Interviewer: The target is an HNH nuclease domain-containing protein: MIGRPKWGGQVAKTLTSLTLATYGRVCHLCGRPGASTADHVIPRSRGGRDALDNLRPAHLSCNQSRGDMTLDEWFASHPLPSVVDLAPSRDW

The starting antibody Fv, numbered sequentially along its heavy (HC) and light (LC) chains, is: VH: QVQLVQSGAEVKKPGASVKVSCKAFGYTFTDYFIHWVRQAPGQGLEWVGWINPDNGNTRYAQKFQGRVTMTRDTSISTAYMELSRLRSDDTAVYYCARGSSRRLLGGLDYWGQGTMVTVSS VL: DIQMTQSPSSVSASVGDRVTIACQASQSVESLLNWYQQRPGKAPQLLIYKASNLQSGVPSRFSGSGSGTDFTLTINSLQPEDFATYYCQQDLLLPLTFGGGTKLEIK

Here is the predicted structure of the unmutated complex.
């Protein structure tokens, strides 16, 4: 019964603010600006820690749609634009 | 034409500090993270940390926490890394490199030419 | 921290040879693995990102494969300019970590 606290409350607000301040507001799941949440790189259900090194910016909708998928599972069904578009300038 | 140009080689004594500069050309400086990576002679690559030039926020590898400070001046598109309390095992080439911060995917796609820092007594 | 192990540490080969270089991660990095080439006295250059995607301008004789913990860089038909040191690097978690390098030498 006793387990990890749910992701929420003041801790999540603080880590979300820090994630957005640290990494910026480009969503790591879709590559578009406007991220407002922190997404776990390794999901909590897969043992991911609530730490800045394991958090990245994401839109709320992208975050919810990802659920507990790995990044490979997510990108298999949600490919980003061509990597050539990311290379020389990386400017969207 | 993306280019990162670093300051020249430095020779320092133990206990001193060094500040290396990295001037960016050919892209919007504030859109991409600048990483710092060092390489001791004959050794591999070691990540020192990064700065988000848009807001000045930084992350450092734990080994450098308390000795490294990364800053930037957006008016001249230049990033800086200062390493203090130098010791002989800080002798290395220090590189700046552009990260893919917009998507947080891909590698370090453009590198400066490197700055040799030699620490000897 | 995620440890990256490369093998072999060095390899001798001739022009025209096919060469493979291995990289292992201490935990899954999914496909978030990059490869760099470093010629003597030069900065590293990005060759491959996200395990298998060639960076713009990189010759097609280079390829990458793998996911999870086991990755391979392959050079088909080795050219004189390919004699360099190669590094893998994981891009899943901070701190970013590199393999120890594989030095490719001319036979």
């Amino acid at each position: 019964m006793i387990g990890r606290p749910k992701w929420g409350g003041q801790v999540a607000k603080t880590l979300t603010s820090l994630t957005l301040a640290t990494y910026g507001r480009v969503c790591h799941l879709c590559g578009r600006p406007g991220a407002s949440t922190a997404d776990h790189v390794i999901p909590r259900s897969r043992g991911g820690r609530d730490a800045l090194d394991n958090l990245r910016p994401a839109h709320l909708s992208c975050n919810q749609s990802r659920g507990d998928m790995t990044l490979d599972e997510w990108f298999a069904s949600h490919p980003l634009p061509s990597v050539v578009d990311l290379a020389p300038s990386r400017d969207w | 034409q993306v280019q990162l140009v670093q300051s020249g080689a430095e020779v320092k004594k133990p206990g001193a500090s060094v500040k290396v500069s990295c001037k960016a050309f050919g892209y919007t400086f504030t859109d991409y993270f600048i990483h710092w990576v060092r390489q001791a002679p004959g050794q591999g690559l070691e990540w020192v940390g990064w700065i988000n030039p848009d807001n000045g926020n930084t992350r450092y590898a734990q080994k450098f926490q308390g000795r490294v400070t990364m800053t930037r001046d957006t008016s001249i598109s230049t990033a800086y890394m200062e390493l203090s309390r130098l010791r002989s095992d800080d002798t290395a080439v220090y590189y700046c490199a552009r990260g893919s911060s917009r998507r947080l995917l891909g590698g370090l796609d453009y590198w400066g030419q490197g700055t040799m820092v030699t620490v000897s007594s | 921290d995620i440890q990256m192990t490369q093998s072999p540490s060095s390899v001798s080969a001739s022009v025209g040879d096919r060469v493979t270089i291995a990289c292992q991660a201490s935990q899954s990095v999914e496909s978030l693995l990059n490869w760099y080439q470093q010629r003597p006295g030069k900065a590293p250059q990005l060759l491959i990102y996200k395990a298998s995607n060639l960076q713009s301008g990189v010759p097609s004789r280079f390829s990458g494969s793998g996911s999870g913990t086991d990755f391979t860089l392959t050079i088909n038909s080795l050219q004189p300019e390919d004699f360099a040191t190669y590094y893998c690097q994981q891009d899943l978690l901070l701190p970013l970590t590199f393999g120890g390098g594989t030095k490719l030498e001319i036979k």

Designer: All structures and effects here are computed predictions, with no binding measurements behind them.

Interviewer: What does LC Glu30Met do?

Designer: The glutamate lies against target Thr70 and Leu71 and hydrogen-bonds to the backbone of Leu71 and Asp72, despite Asp72's nearby negative charge. Replacing it brings a predicted loss. The variant has no reliably modelled pose, so I can only infer that methionine's inability to replace those bonds contributes.

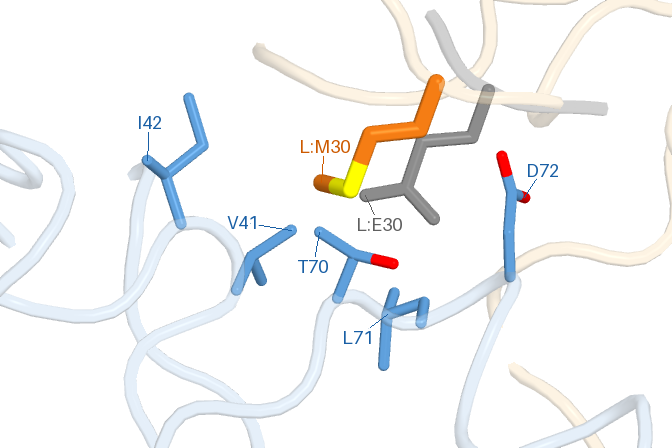
LC Glu30Met, with the old side chain gray, the new one orange, and target residues including Thr70, Leu71 and Asp72 blue. Only one of the repeated predictions is pictured each time, with dashes for its possible hydrogen bonds; the text counts only contacts that most of the models share.

Interviewer: And LC Glu30Met together with HC Tyr32Arg?

Designer: HC Tyr32, unlike the glutamate, has no consistent partner on the target. The pair comes out far behind the starting design in the prediction. Comparison with methionine alone suggests that arginine adds harm, but the pose is again too uncertain to say why.

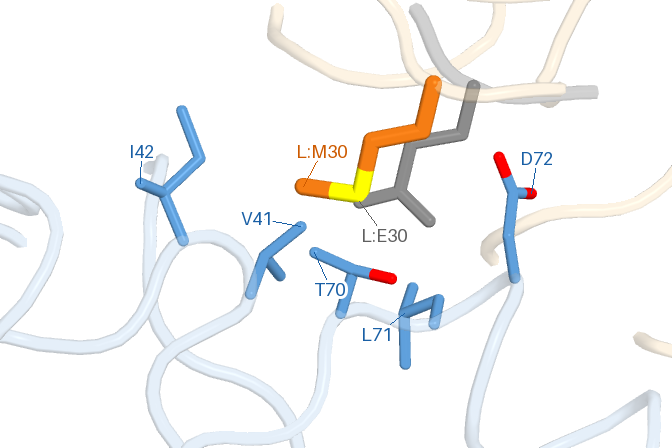
LC Glu30Met beside target Val41, Ile42, Thr70, Leu71 and Asp72.

Interviewer: What about HC Leu105Tyr?

Designer: This CDR-H3 leucine rests on target Phe75. Predicted affinity increases, making the variant the current lead. Tyrosine keeps that contact while both touching and hydrogen-bonding to target His28, so a ring with a polar tip seems to suit this partly polar site. Elsewhere, target Asp85 gains a salt bridge with HC Arg98, though the like-charged HC Asp109 also comes close.

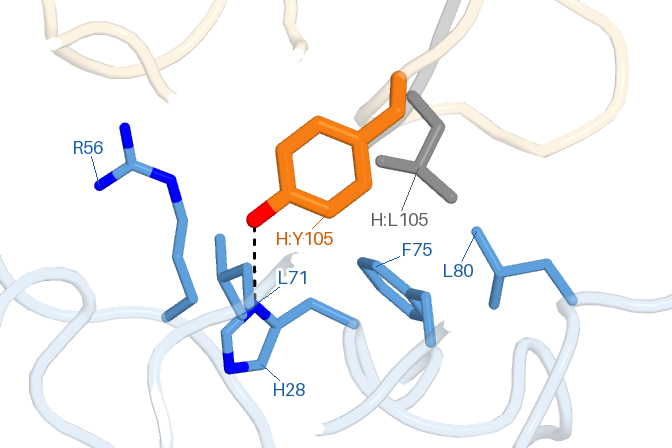
HC Leu105Tyr among target His28, Leu71 and Phe75.

Interviewer: Suppose the next step changes that same position, with HC Tyr105Phe.

Designer: That removes just the hydroxyl from the tyrosine contacting target His28 and Phe75. The result is a predicted loss, so tyrosine stays. Phenylalanine touches target His28 and Leu71 but lacks the hydrogen bond and the Phe75 contact. The hydroxyl probably helps position the ring as well as supplying a bond.

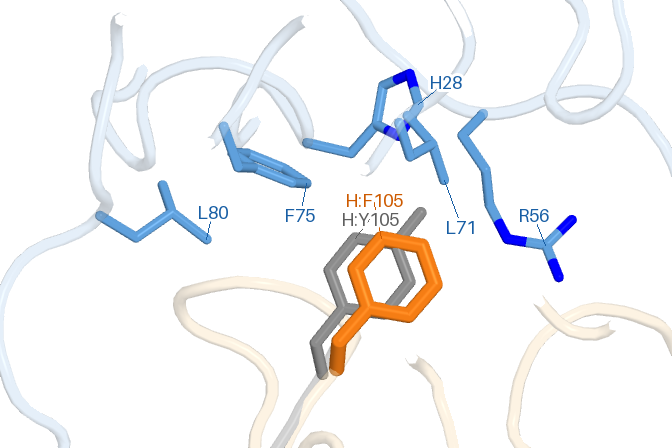
HC Tyr105Phe with target His28, Leu71 and Phe75.

Interviewer: How does LC Leu32Phe fare?

Designer: The leucine, in CDR-L1, only grazes target Leu71. Phenylalanine comes out ahead in the prediction and joins the current lead. It settles against target Leu71 and Phe75, and HC Tyr105 now reaches Leu71 too. The larger ring likely covers these hydrophobic helix residues more fully.

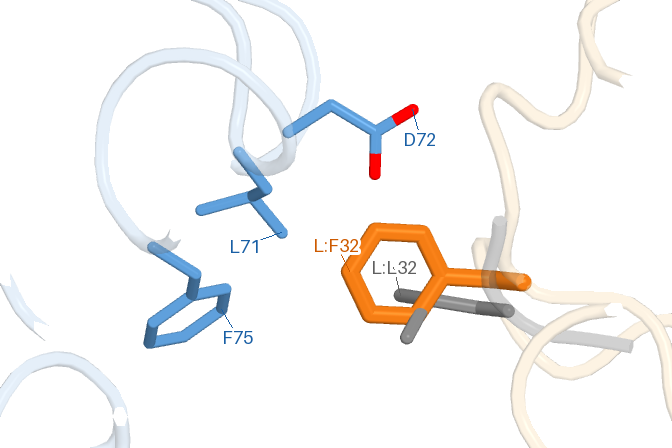
LC Leu32Phe beside target Leu71, Asp72 and Phe75.

Interviewer: What happens with LC Glu30Gln?

Designer: This neutralizes the glutamate that contacts target Thr70 and Leu71 and bonds to the backbone beside Asp72's charge. Predicted affinity decreases, and glutamate is retained. Glutamine still bonds to the backbone of Leu71 and Asp72, but its packing shifts from Thr70 and Leu71 to Asp72. A carboxylate may suit the backbone NH groups at the start of a helix well enough to outweigh the repulsion.

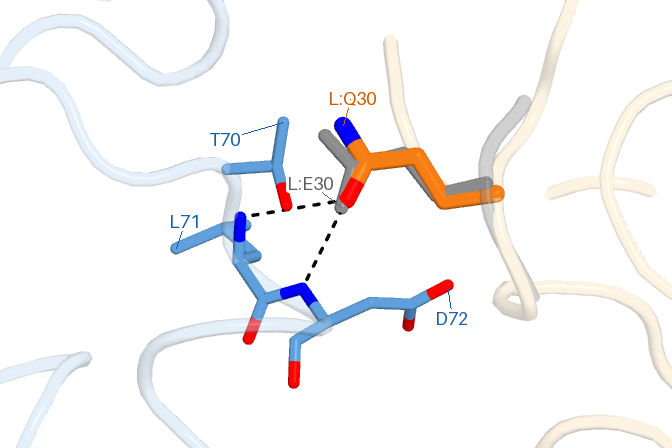
LC Glu30Gln near target Thr70, Leu71 and Asp72.

Interviewer: And LC Gln55Met?

Designer: This CDR-L2 glutamine makes no lasting contact with the target. The prediction is essentially unchanged, and the current lead stands. Methionine finds no partner either, which probably explains the indifference.

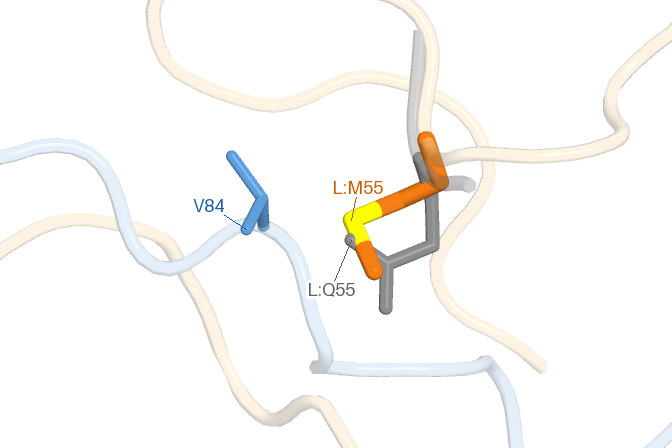
LC Gln55Met shown with target Val84.

Interviewer: What comes of combining HC Asn57Gly and HC Arg103His?

Designer: Asn57, in CDR-H2, touches target Ala21 and Thr22 and bonds to the Ala21 backbone. Arg103, in CDR-H3, lies along target Leu80 and Val83 and bonds to the Pro81 backbone. Together the mutations give a large predicted gain, and both enter the current lead. Glycine only brushes its neighbours and histidine keeps just Leu80, while HC Asn52 gains a bond to the target Tyr23 backbone. Glycine might let its loop sit better, but the contacts hardly explain so large a gain, and neither mutation can be credited alone.

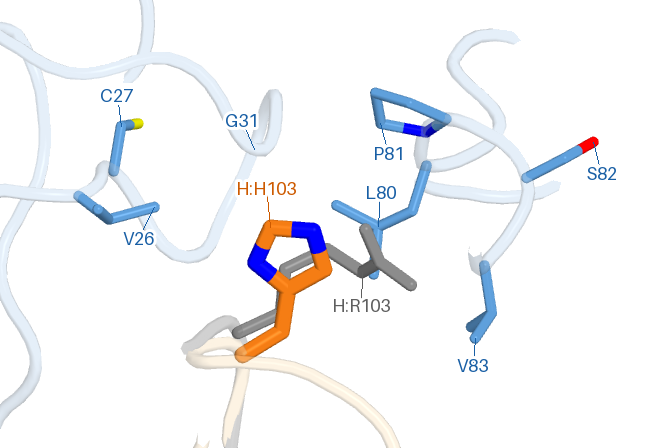
HC Arg103His near target Leu80, Pro81 and Val83.

Interviewer: What does HC Asp109Asn change?

Designer: The aspartate has only a glancing contact with target Ser89. The variant comes out about level in the prediction and is not kept. Asparagine hydrogen-bonds to target Asp85, which also forms a salt bridge with HC Arg98, and LC Gln45 bonds to the target Ser89 backbone. These polar contacts may merely repay the cost of displacing water.

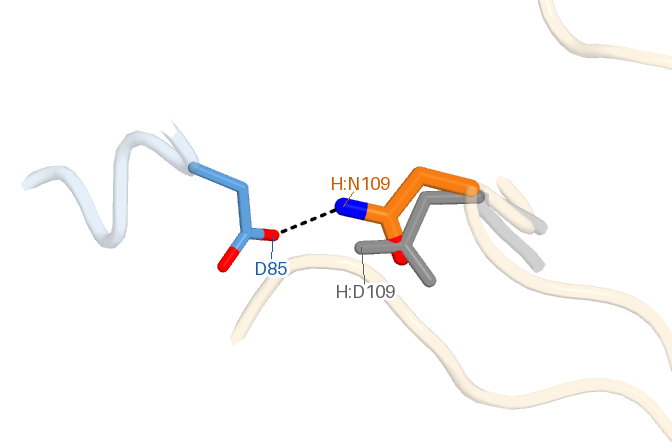
HC Asp109Asn beside target Asp85.

Interviewer: How about HC His103Trp?

Designer: Histidine leans on target Leu80. Predicted affinity holds roughly steady, so histidine remains. Tryptophan spreads across target His28, Gly31, Leu80 and Val83. There appears to be room for it, but the contacts do not explain why the wider coverage earns nothing.

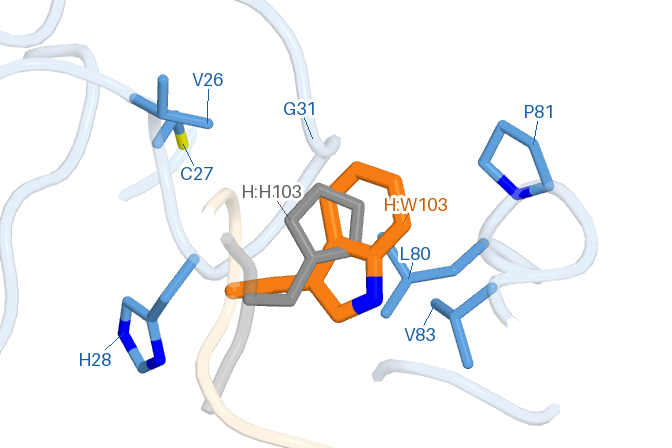
HC His103Trp among target His28, Gly31, Leu80 and Val83.

Interviewer: Take HC Asn55Tyr with LC Phe32Thr.

Designer: The asparagine bonds to the backbone of target Ala21 and Thr22, while the phenylalanine covers target Leu71 and Phe75. The predicted loss is large, and neither mutation is kept. Tyrosine trades the backbone bonds for a contact with target Gly24, and the short threonine has no stable contact. Losing polar and hydrophobic anchors together is the likely cause, though their shares cannot be separated.

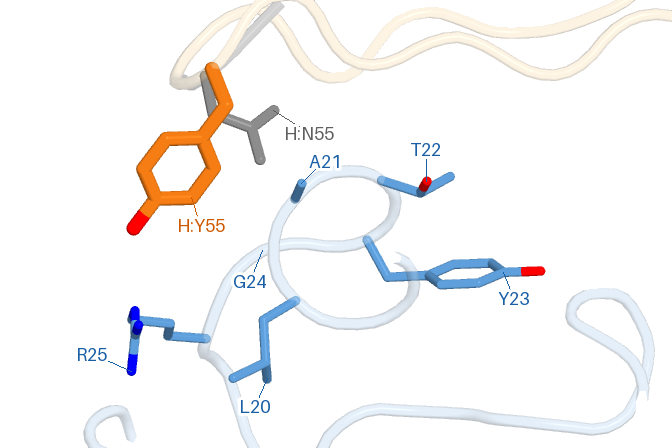
HC Asn55Tyr beside target Ala21, Thr22 and Gly24.

Interviewer: What follows from HC Arg98Lys?

Designer: In the current lead, this arginine has no persistent target partner. There is no appreciable predicted change, and arginine stays. Lysine is equally unengaged, suggesting that the salt bridge to target Asp85 in some variants is dispensable.

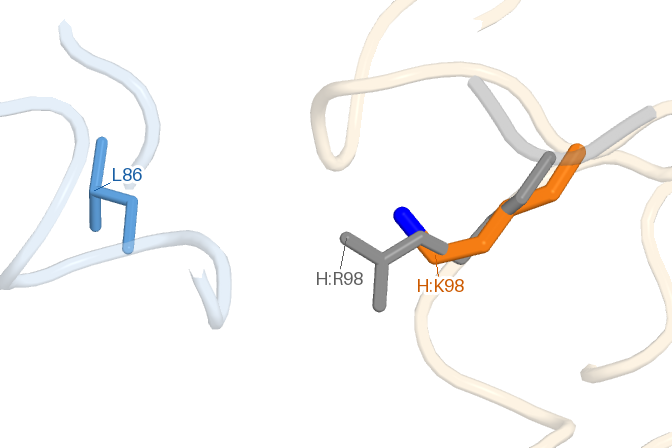
HC Arg98Lys shown with target Leu86.

Interviewer: And a step pairing LC Glu30Val with LC Leu92Val?

Designer: The glutamate holds the target's Thr70 to Asp72 stretch. Leu92, in CDR-L3, touches target Val41 and bonds through its own backbone to target Arg56. The pair comes out behind in the prediction and is dropped. LC Val30 touches Leu71 and Asp72 without hydrogen bonds, and LC Val92 keeps the Arg56 bond but misses Val41. Nearby, LC Ser28 gains a bond to Asp72, but LC Ser31 loses its backbone bond there, and HC Tyr105 slips from target Leu71 and Phe75 toward Leu80. Either shortened side chain could be responsible.

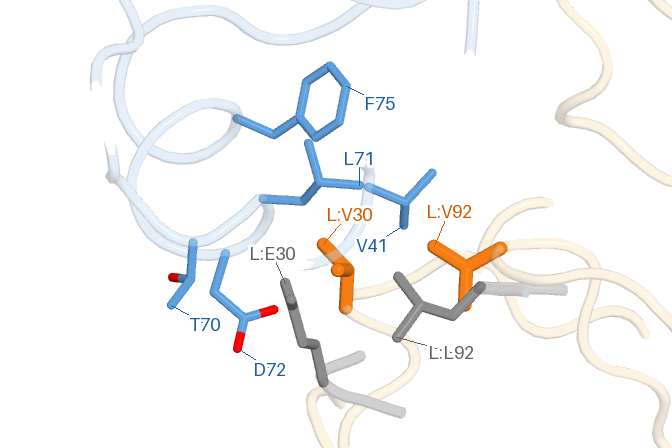
LC Glu30Val and LC Leu92Val with target Val41, Thr70, Leu71 and Asp72.

Interviewer: Where does HC Arg59Phe land?

Designer: This CDR-H2 arginine lies against target Thr22 and Leu52 and forms a salt bridge with Asp53. The prediction is about even, leaving the current lead in place. Phenylalanine contacts Leu52 and Asp53, so ring packing may compensate for the missing charge pair.

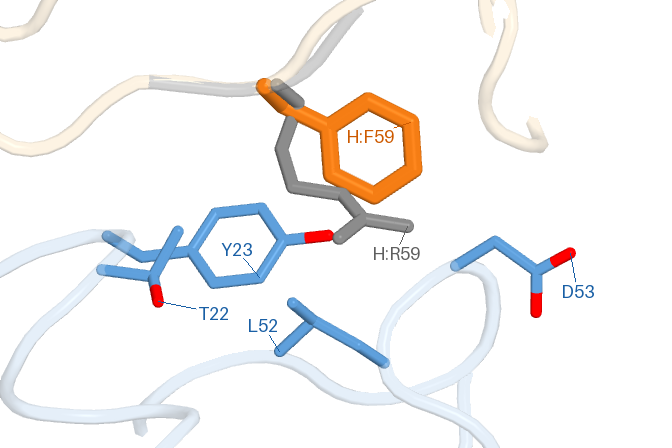
HC Arg59Phe near target Thr22, Leu52 and Asp53.

Interviewer: What is the effect of HC Leu104Tyr?

Designer: The leucine sits against target Tyr23 and Arg56. Predicted affinity scarcely moves, and leucine is retained. Tyrosine keeps both contacts, adds target Val26, His28 and Pro57, and bonds to the Val26 backbone. The cost of accommodating the ring may offset those additions.

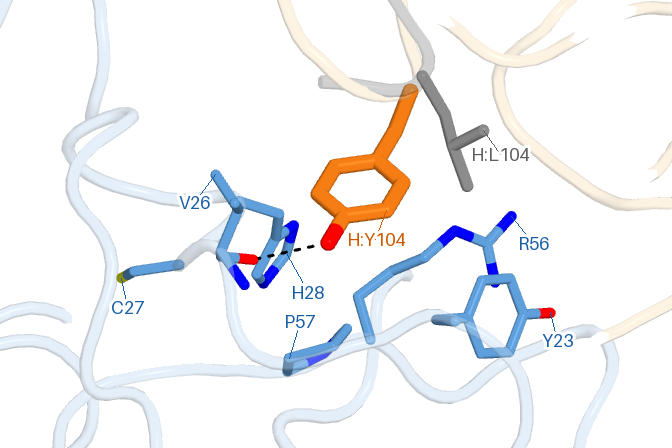
HC Leu104Tyr among target Tyr23, Val26, His28, Arg56 and Pro57.

Interviewer: And HC Arg59Met?

Designer: Again the arginine starts against target Thr22 and Leu52, paired with Asp53. There is neither a clear predicted gain nor a loss, so it stays. Methionine touches the same residues without a charge. Taken with phenylalanine, this suggests that covering the patch can serve as well as the salt bridge.

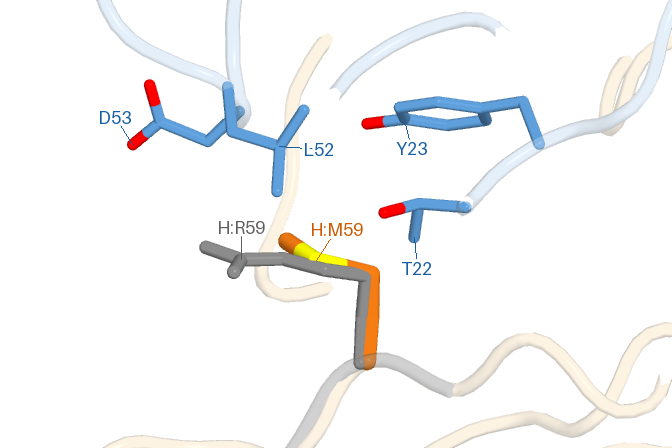
HC Arg59Met beside target Thr22, Leu52 and Asp53.

Interviewer: Which design ranks best overall?

Designer: The one carrying HC Asn57Gly, HC Arg103His, HC Leu105Tyr and LC Leu32Phe, which comes out far ahead of the start in the prediction and has a confidently modelled interface: VH: QVQLVQSGAEVKKPGASVKVSCKAFGYTFTDYFIHWVRQAPGQGLEWVGWINPDNGGTRYAQKFQGRVTMTRDTSISTAYMELSRLRSDDTAVYYCARGSSRHLYGGLDYWGQGTMVTVSS VL: DIQMTQSPSSVSASVGDRVTIACQASQSVESFLNWYQQRPGKAPQLLIYKASNLQSGVPSRFSGSGSGTDFTLTINSLQPEDFATYYCQQDLLLPLTFGGGTKLEIK

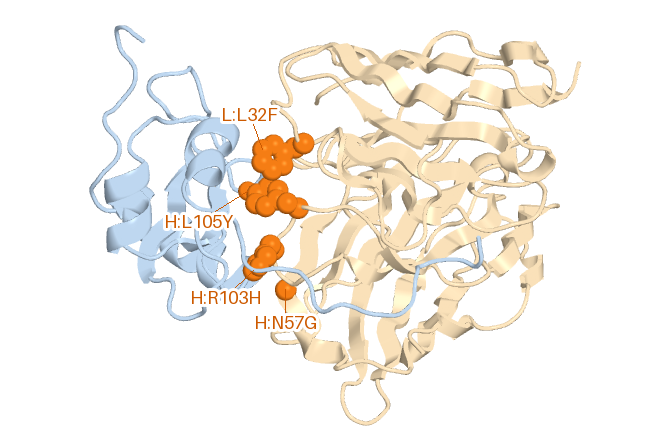
The whole final complex, with the target pale blue, the binder pale orange and side chains that differ from the start as orange spheres.

Interviewer: So what does this target want from a binder?

Designer: The predictions favor aromatic cover over target Leu71 and Phe75, from LC Phe32 and HC Tyr105, with the tyrosine also bonding to target His28. Beside them, they favor glutamate at LC 30 for the backbone of target Leu71 and Asp72.

Around target Ala21 to Tyr23, the favored design has HC Asn52 and Asn55 bonding to backbone, with HC Phe33 and Trp50 supplying rings. HC Gly57 and His103 are supported as a pair. LC Leu92 to Leu94 provide hydrophobic cover for target Val41, Ile42 and Tyr23, and the LC framework meets target Arg90 and Trp92, though no step isolates those contributions.

HC 59 tolerates arginine, phenylalanine or methionine, while extra bulk at HC 103 or 104 and extra bonds to target Asp85 bring no predicted gain. The predictions argue against removing the HC Tyr105 hydroxyl, neutralizing LC Glu30 just because a like charge is near, or giving up the HC Asn55 bonds together with the LC Phe32 ring.